Researcher: Which surface of the target does the binder cover?

Modeller: It covers one face of a small β-sheet, plus the flexible, glycine-rich stretch that follows it. The target is an HMA domain-containing protein from Poaceae, the grasses, and the binder is a nanobody. Everything said here about binding is computed, structures and outcomes alike; none of it has been measured.

Researcher: These are the two starting sequences, numbered sequentially along each chain.
Target: MDYRQFYCMTLRMSIDCNGCYQKIRRALLQMQELESHLIDRKHGRVSVWGAFSPQDVAIKIRKRTNRRVEILELREAAGPGGGDEQGAGGGQMPPN
Starting binder: EVQLVESGGGLVQAGGSLRLSCVASGITVSDHFMAWYRQPPGNERDWVATIPDKRGFYADSVKGRFTVSRDNAKNTLYLQMNSLEPEDTATYYCWDFLEDIWGQGTLVTVSS

Structure prediction before any mutation:
Amino acid sequence: MDYRQFYCMTLRMSIDCNGCYQKIRRALLQMQELESHLIDRKHGRVSVWGAFSPQDVAIKIRKRTNRRVEILELREAAGPGGGDEQGAGGGQMPPN
Amino acid sequence: EVQLVESGGGLVQAGGSLRLSCVASGITVSDHFMAWYRQPPGNERDWVATIPDKRGFYADSVKGRFTVSRDNAKNTLYLQMNSLEPEDTATYYCWDFLEDIWGQGTLVTVSS
């Protein structure tokens, strides 16, 4: 079983037309390391989730879309295929 | 201010069902990755389910029994829990990945 760390990463990207949206969507769907994604056109955000190297994924997205990419947030997250030990839902937990 | 409020927990016998709700304010739930986690008594937090867009993804221990979903009109995330087992006893929390905000939790107790 692959024990790689899952991340959720949110990028700022310009998404000002349907053609831009579809180009970004197609690029993300070709990236096997991404378990899923969410494109928020209204706010110009692309969130990706999977077991990946964040810098490598950000670079790949920039290269495949030929668009500027800014990392807004990066968080450890749990996902499928990890062990049943605590996945790294990194953020602040409720107090003990 | 972003707030998440869980509800729907309670005491249920093994084999029973519950539906948990997470009502959000300050965000639109359809624009964010949302997840359910649970913390069994005396144990660490465990991942339960994530809904990145329309499809839910689940921990192996709950797959086939739990379903995560959204109601965008009510700005609410749901966790439908069926065929409950004593091992599902925990405080259940919803989490917004982008804001890194948790709710206060709702306790589910499954008796044998």
Where does the starting binder make its contacts?

Modeller: In the starting model, CDR1 and CDR2 lie over target strand residues S36 to D40 and S47 to W49. CDR3 reaches C8, T10, R45, E73 and R75. Framework residues R45, W47, Y93 and W102 of the binder meet the target's loop from A78 to P94. This design is the first running best.

Researcher: Step 1 is F33S. F33, in CDR1, packs against target C8, H37, L38, S47, V48 and W49. Is the interaction with the target likely to be reinforced by this mutation?

Modeller: No, it is likely undermined, and by a large margin in the prediction. The running best stays. The model gives no reliable placement for S33, so there are no new contacts to read. A likely reason is that a small, polar serine can't replace the greasy surface of phenylalanine.

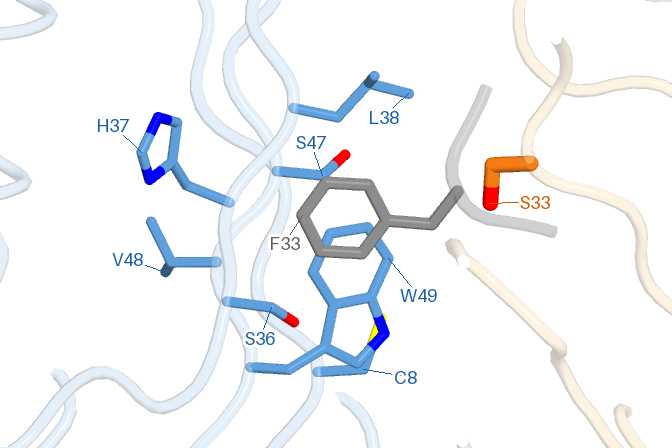
F33S in close-up, with the old side chain gray, the new one orange and target residues including C8, L38, V48 and W49 blue. These views use one predicted model apiece and draw its polar contacts as dashes; some don't hold up in repeat predictions, and the text doesn't count them.

Researcher: Step 2 pairs S30P with T50W. S30, in CDR1, only grazes target L38; T50, in CDR2, packs on target W49. In the computational model, do these mutations tighten or loosen the complex?

Modeller: They loosen it, a plain loss, so neither is kept. Neither new residue is placed with confidence. Proline may stiffen the CDR1 loop unfavorably, but the pair doesn't show which change does the harm.

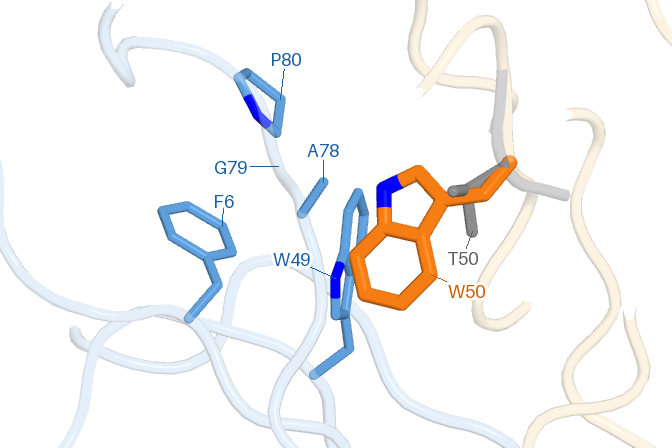
T50W laid onto the earlier design's pose, with target residues W49, A78, G79 and P80 among those drawn.

Researcher: Step 3 is H32A with F57M. H32, in CDR1, lightly touches target L38 and R45. F57, in CDR2, packs on S36, W49 and P80. Does this variant bind the target more tightly than the running best does?

Modeller: No, much less tightly, by prediction, and the running best is unchanged. The new contacts can't be read with any trust. Both mutations remove an aromatic ring, which may weaken packing, though their shares of the loss can't be separated.

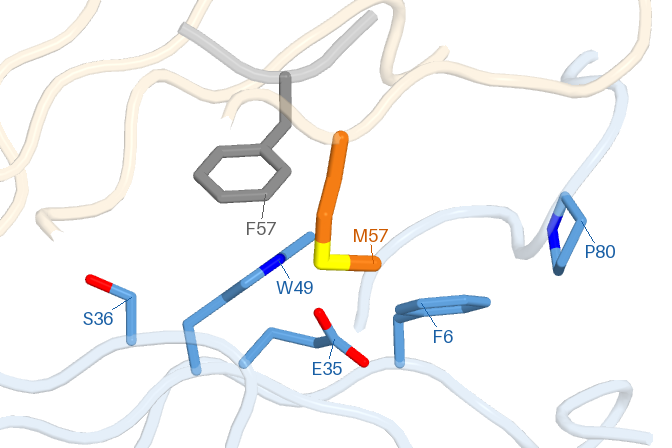
F57M in close-up, with target residues E35, S36, W49 and P80 among those drawn.

Researcher: Step 4 combines S30Y and F33I. S30 still only brushes target L38, and F33 still packs across C8, H37, L38, S47, V48 and W49. How is the thermodynamic favourability of binding affected?

Modeller: It goes down sharply in the prediction, and both mutations are dropped. Neither side chain gets a dependable position. Isoleucine is greasy but smaller than phenylalanine, so it may fill the site less well; the bulkier Y30 could also contribute.

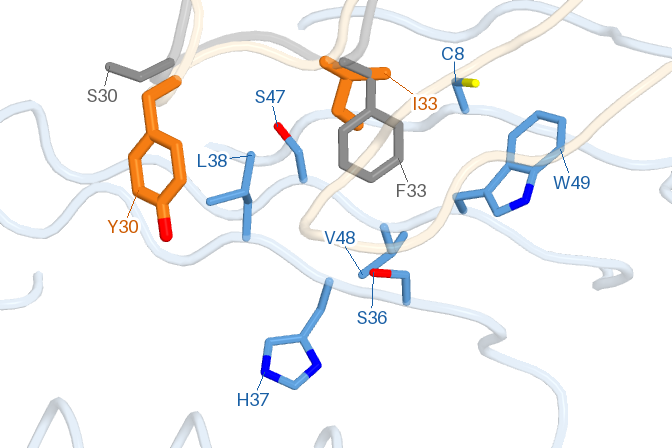
F33I and S30Y in close-up, with target residues C8, H37, L38, V48 and W49 among those drawn.

Researcher: Step 5 is F33G, at the same CDR1 position with the same six target contacts. Is the interaction likely to be reinforced?

Modeller: No, it is likely undermined, a plain predicted loss, and F33 stays. The model is unsure of the new pose. Glycine has no side chain, so the packing that F33 supplied has nothing to replace it.

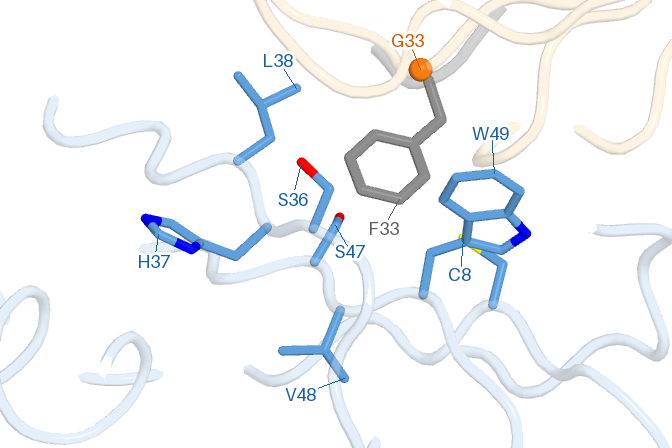
F33G laid onto the earlier design's pose, with target residues C8, H37, L38, V48 and W49 among those drawn.

Researcher: Step 6 is T50W with D100N. T50 packs on target W49. D100, in CDR3, packs on R75 and G91 and forms a salt bridge with R75. Do these mutations tighten or loosen the modelled complex?

Modeller: They tighten it, a plain gain, and both are carried forward in the new running best. W50 now packs on target C8, W49 and M93, while N100 keeps its packing on R75 but loses the salt bridge. The binder shifts: F97 gains E73, R45 loses M93, and W47 loses G79 and P80. The larger aromatic surface at 50 probably helps, but the pair was not split.

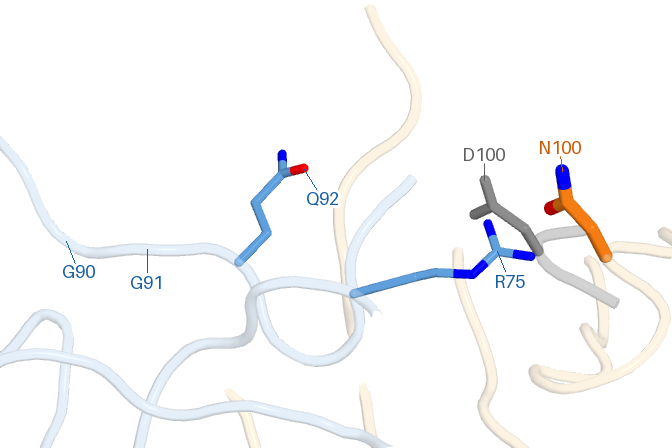
D100N in close-up, with target residues R75, G90, G91 and Q92.

Researcher: Step 7 is W95H with L98F, both in CDR3. In the running best, W95 packs on target P94, and L98 on T10 and R45. Does the variant bind more tightly than the running best does?

Modeller: No, far less tightly, by prediction, so W95 and L98 remain. No trustworthy contacts emerge for either replacement. Histidine offers less greasy surface than tryptophan, and phenylalanine may be too bulky at 98; the result can't apportion the blame.

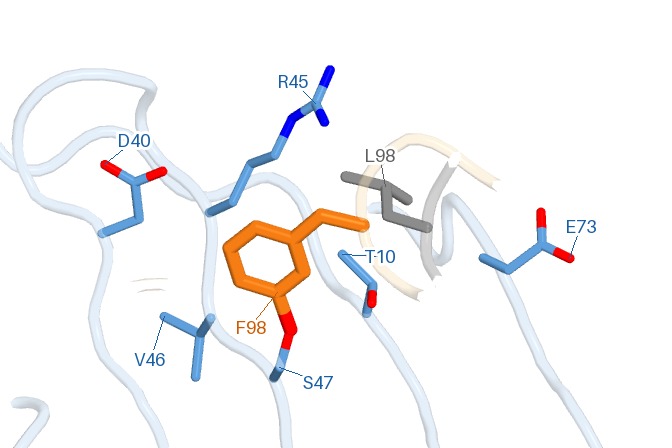
L98F in close-up, with target residues T10, D40, R45 and E73 among those drawn.

Researcher: Step 8 is S30P with D53E. S30 grazes target L38, and D53, in CDR2, packs on L38. How is the favourability of binding affected?

Modeller: It goes down, a plain loss in the prediction, and the running best stands. P30 still only grazes L38. E53 makes no more than light contact with S36, H37 and L38, and the binder shifts. The weakened packing at 53 fits the loss, but P30 may be what disturbs the pose.

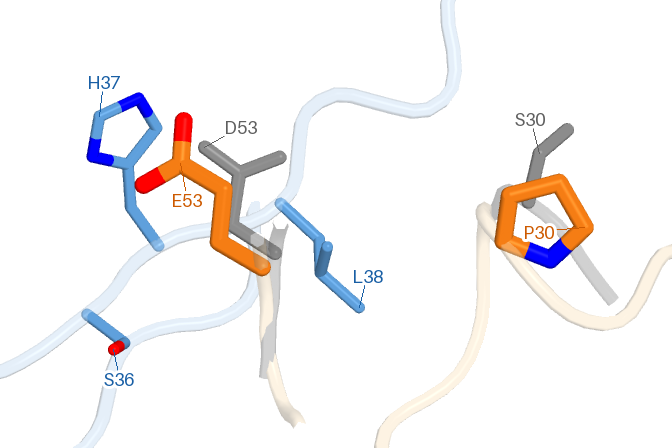
D53E and S30P in close-up, with target residues S36, H37 and L38.

Researcher: Step 9 is H32W, in CDR1, where H32 lightly touches target L38 and R45. Is the interaction likely to be reinforced?

Modeller: No, it is likely undermined, and heavily, in the prediction. H32 stays. The model can't settle W32 into a credible position. Tryptophan is much larger than histidine, so crowding is a plausible cause.

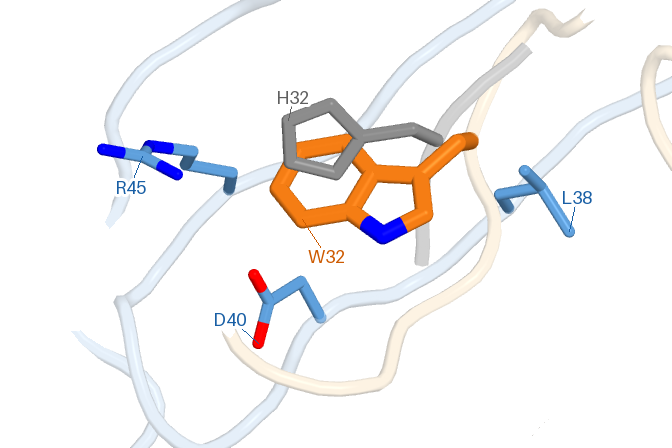
H32W laid onto the earlier design's pose, with target residues L38, D40 and R45.

Researcher: Step 10 is F33I with F97D. F33 now packs on target C8, L38, S47, V48 and W49; F97, in CDR3, packs on C8, E73 and R75. Do the mutations tighten or loosen the modelled complex?

Modeller: They loosen it greatly, and neither is adopted. Their new contacts remain unresolved. D97 would swap a greasy ring for a negative charge near the target's own E73, a likely handicap, though I33 may share the responsibility.

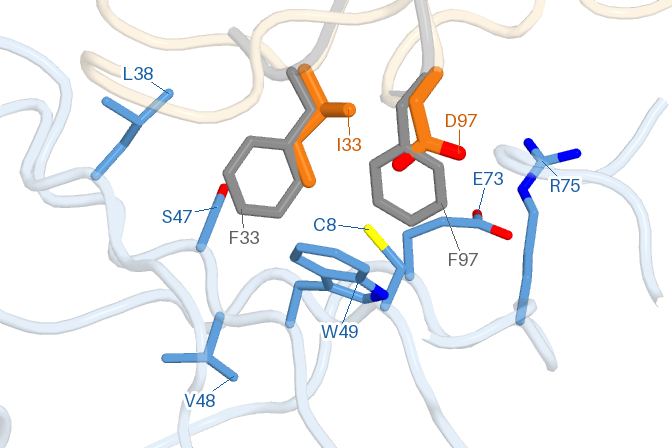
F33I and F97D laid onto the earlier design's pose, with target residues C8, V48, W49, E73 and R75 among those drawn.

Researcher: Step 11 is F33M with D53E. F33 has the same five target contacts as in step 10, and D53 packs on L38. Does this variant bind more tightly than the running best does?

Modeller: Yes, more tightly, by prediction. It is a plain gain, and both mutations join the running best. M33 packs on all five of those residues plus H37, and E53 keeps L38. Framework residue Y37 also gains target M93. Methionine is long, flexible and greasy, which probably suits this patch, but E53 could be helping too.

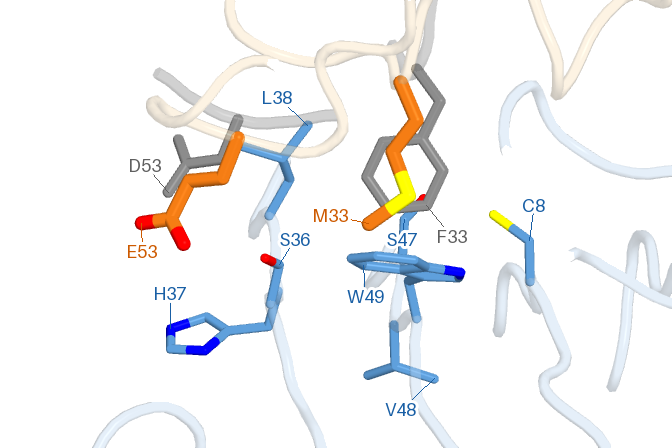
F33M and D53E in close-up, with target residues C8, H37, L38, V48 and W49 among those drawn.

Researcher: Step 12 is L98Y, in CDR3, where L98 packs on target T10 and R45. How is the favourability of binding affected?

Modeller: It goes down by a large amount in the prediction, and L98 is retained. No dependable pose comes out for Y98. Tyrosine is bulkier and more polar than leucine, so it may not fit the space.

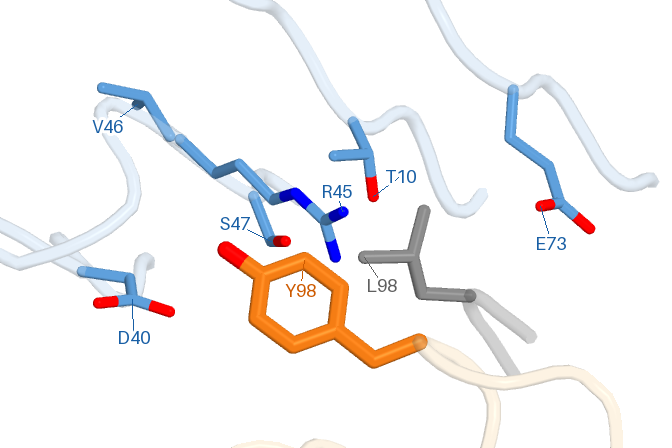
L98Y in close-up, with target residues T10, D40, R45 and E73 among those drawn.

Researcher: Step 13 is P52F, in CDR2, where P52 packs on target S36 and W49. Is the interaction likely to be reinforced?

Modeller: No, it is likely undermined, again by a wide predicted margin, so P52 stays. The position of F52 is too uncertain to interpret. The extra bulk of phenylalanine may crowd a site that compact proline fits.

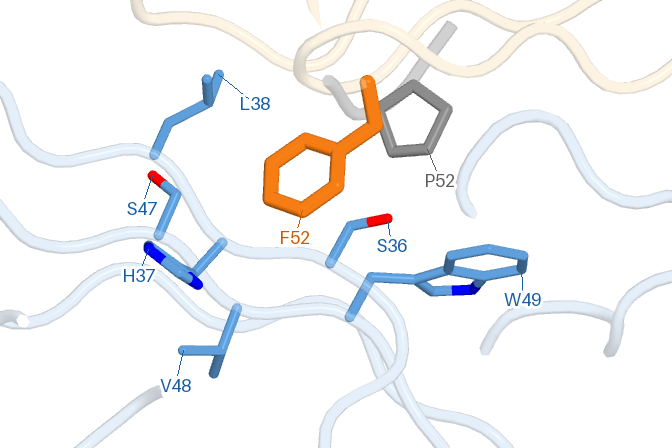
P52F laid onto the earlier design's pose, with target residues S36, L38, V48 and W49 among those drawn.

Researcher: Step 14 is F57Y, in CDR2, where F57 now packs on target W49 and P80. Does it tighten or loosen the modelled complex?

Modeller: It tightens it, a plain gain, and Y57 enters the running best. Y57 keeps both contacts, while W95 loses its packing on R75. The listed contacts therefore don't explain the improvement. Tyrosine keeps the aromatic ring and adds a polar hydroxyl, which may suit this spot.

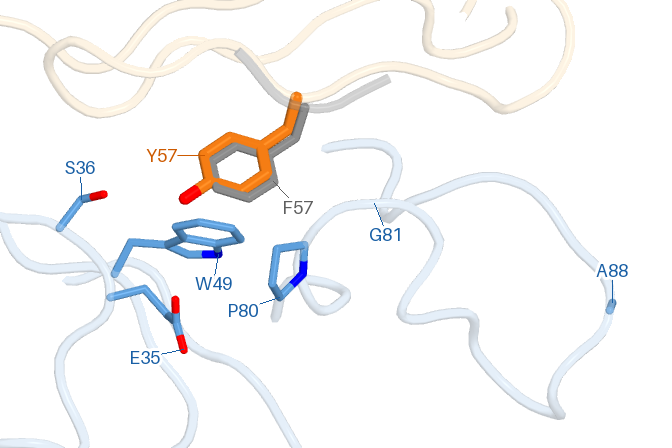
F57Y in close-up, with target residues S36, W49, P80 and G81 among those drawn.

Researcher: Step 15 is D31E with P52S. D31, in CDR1, packs on target D40 despite their like charges, and P52 packs on S36 and W49. Does the variant bind more tightly than the running best does?

Modeller: No, much less tightly, by prediction, and the running best holds. Neither replacement can be located with confidence. Serine offers less greasy surface than proline to W49, but the longer acid at 31 may matter as well.

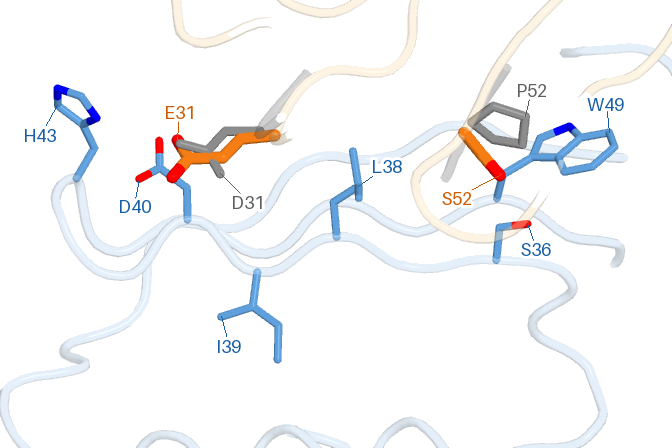
P52S and D31E laid onto the earlier design's pose, with target residues S36, L38, D40 and W49 among those drawn.

Researcher: Step 16 is L98R, at the CDR3 position that packs on target T10 and R45. How is the favourability of binding affected?

Modeller: It goes down severely in the prediction, and L98 stays once more. R98 has no reliable modelled contacts. It would bring a positive charge towards the target's R45, where repulsion is likely.

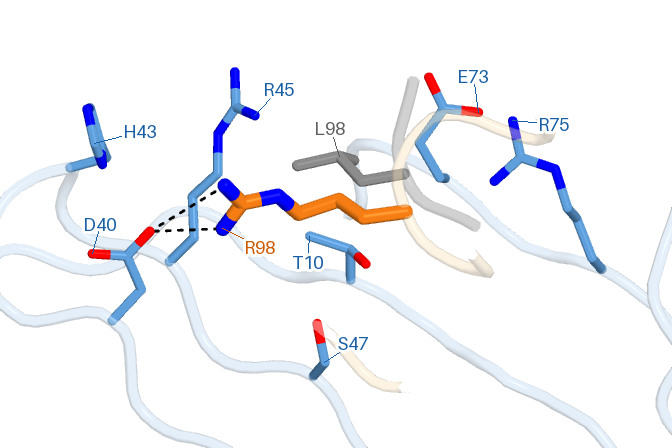
L98R in close-up, with target residues T10, D40, R45, E73 and R75 among those drawn.

Researcher: Step 17 is D31A with F97Y. D31 packs on target D40, and F97 packs on C8, M9, E73 and R75. Is the interaction likely to be reinforced?

Modeller: No, it is likely undermined, with a large predicted loss, and neither mutation is kept. The model finds no convincing pose. Alanine removes contact surface at 31, and tyrosine puts a hydroxyl on the ring at 97; which matters more is unknown.

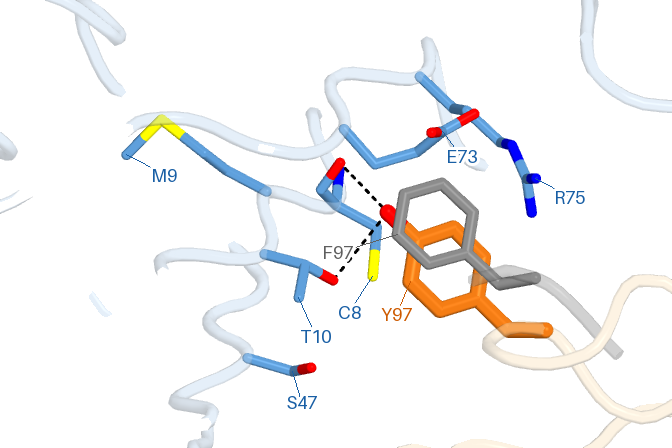
F97Y in close-up, with target residues C8, M9, E73 and R75 among those drawn.

Researcher: Which design is the overall best, then?

Modeller: The running best from step 14. It carries T50W, D100N, F33M, D53E and F57Y, and is predicted to bind far better than the starting design.
Final binder: EVQLVESGGGLVQAGGSLRLSCVASGITVSDHMMAWYRQPPGNERDWVAWIPEKRGYYADSVKGRFTVSRDNAKNTLYLQMNSLEPEDTATYYCWDFLENIWGQGTLVTVSS

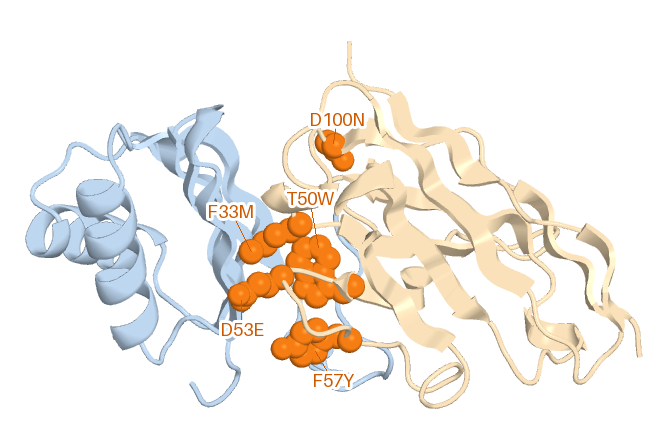
The whole final complex, with the target pale blue, the binder pale orange and the side chains that differ from the start as orange spheres.

Researcher: What does this target want from a binder?

Modeller: The predictions favor greasy side chains over the sheet. At 33, long, flexible methionine is in the best design; serine and glycine fail alone, and isoleucine fails in both pairs that include it. At 50, tryptophan spreads over target C8 and W49, though it succeeds only alongside D100N and fails beside S30P.

CDR3 needs leucine at 98, against T10 and R45: tyrosine and arginine each lose badly alone, and phenylalanine loses in a pair. Phenylalanine at 97 and tryptophan at 95 also look worth keeping, on the weaker evidence of paired mutations.

In CDR2, compact proline suits 52, and an aromatic ring suits 57, with tyrosine predicted to beat phenylalanine. Glutamate at 53 is compatible with the best design, where its side chain hydrogen-bonds to the backbone of target H37, but its own contribution is unproven.

In CDR1, the predictions favor keeping H32, since tryptophan there is costly. D31 is best left alone too, despite its closeness to target D40, although both replacements came with other mutations. What to avoid is small or polar residues at 33, added bulk at 32, 52 or 98, and a positive charge at 98 facing target R45.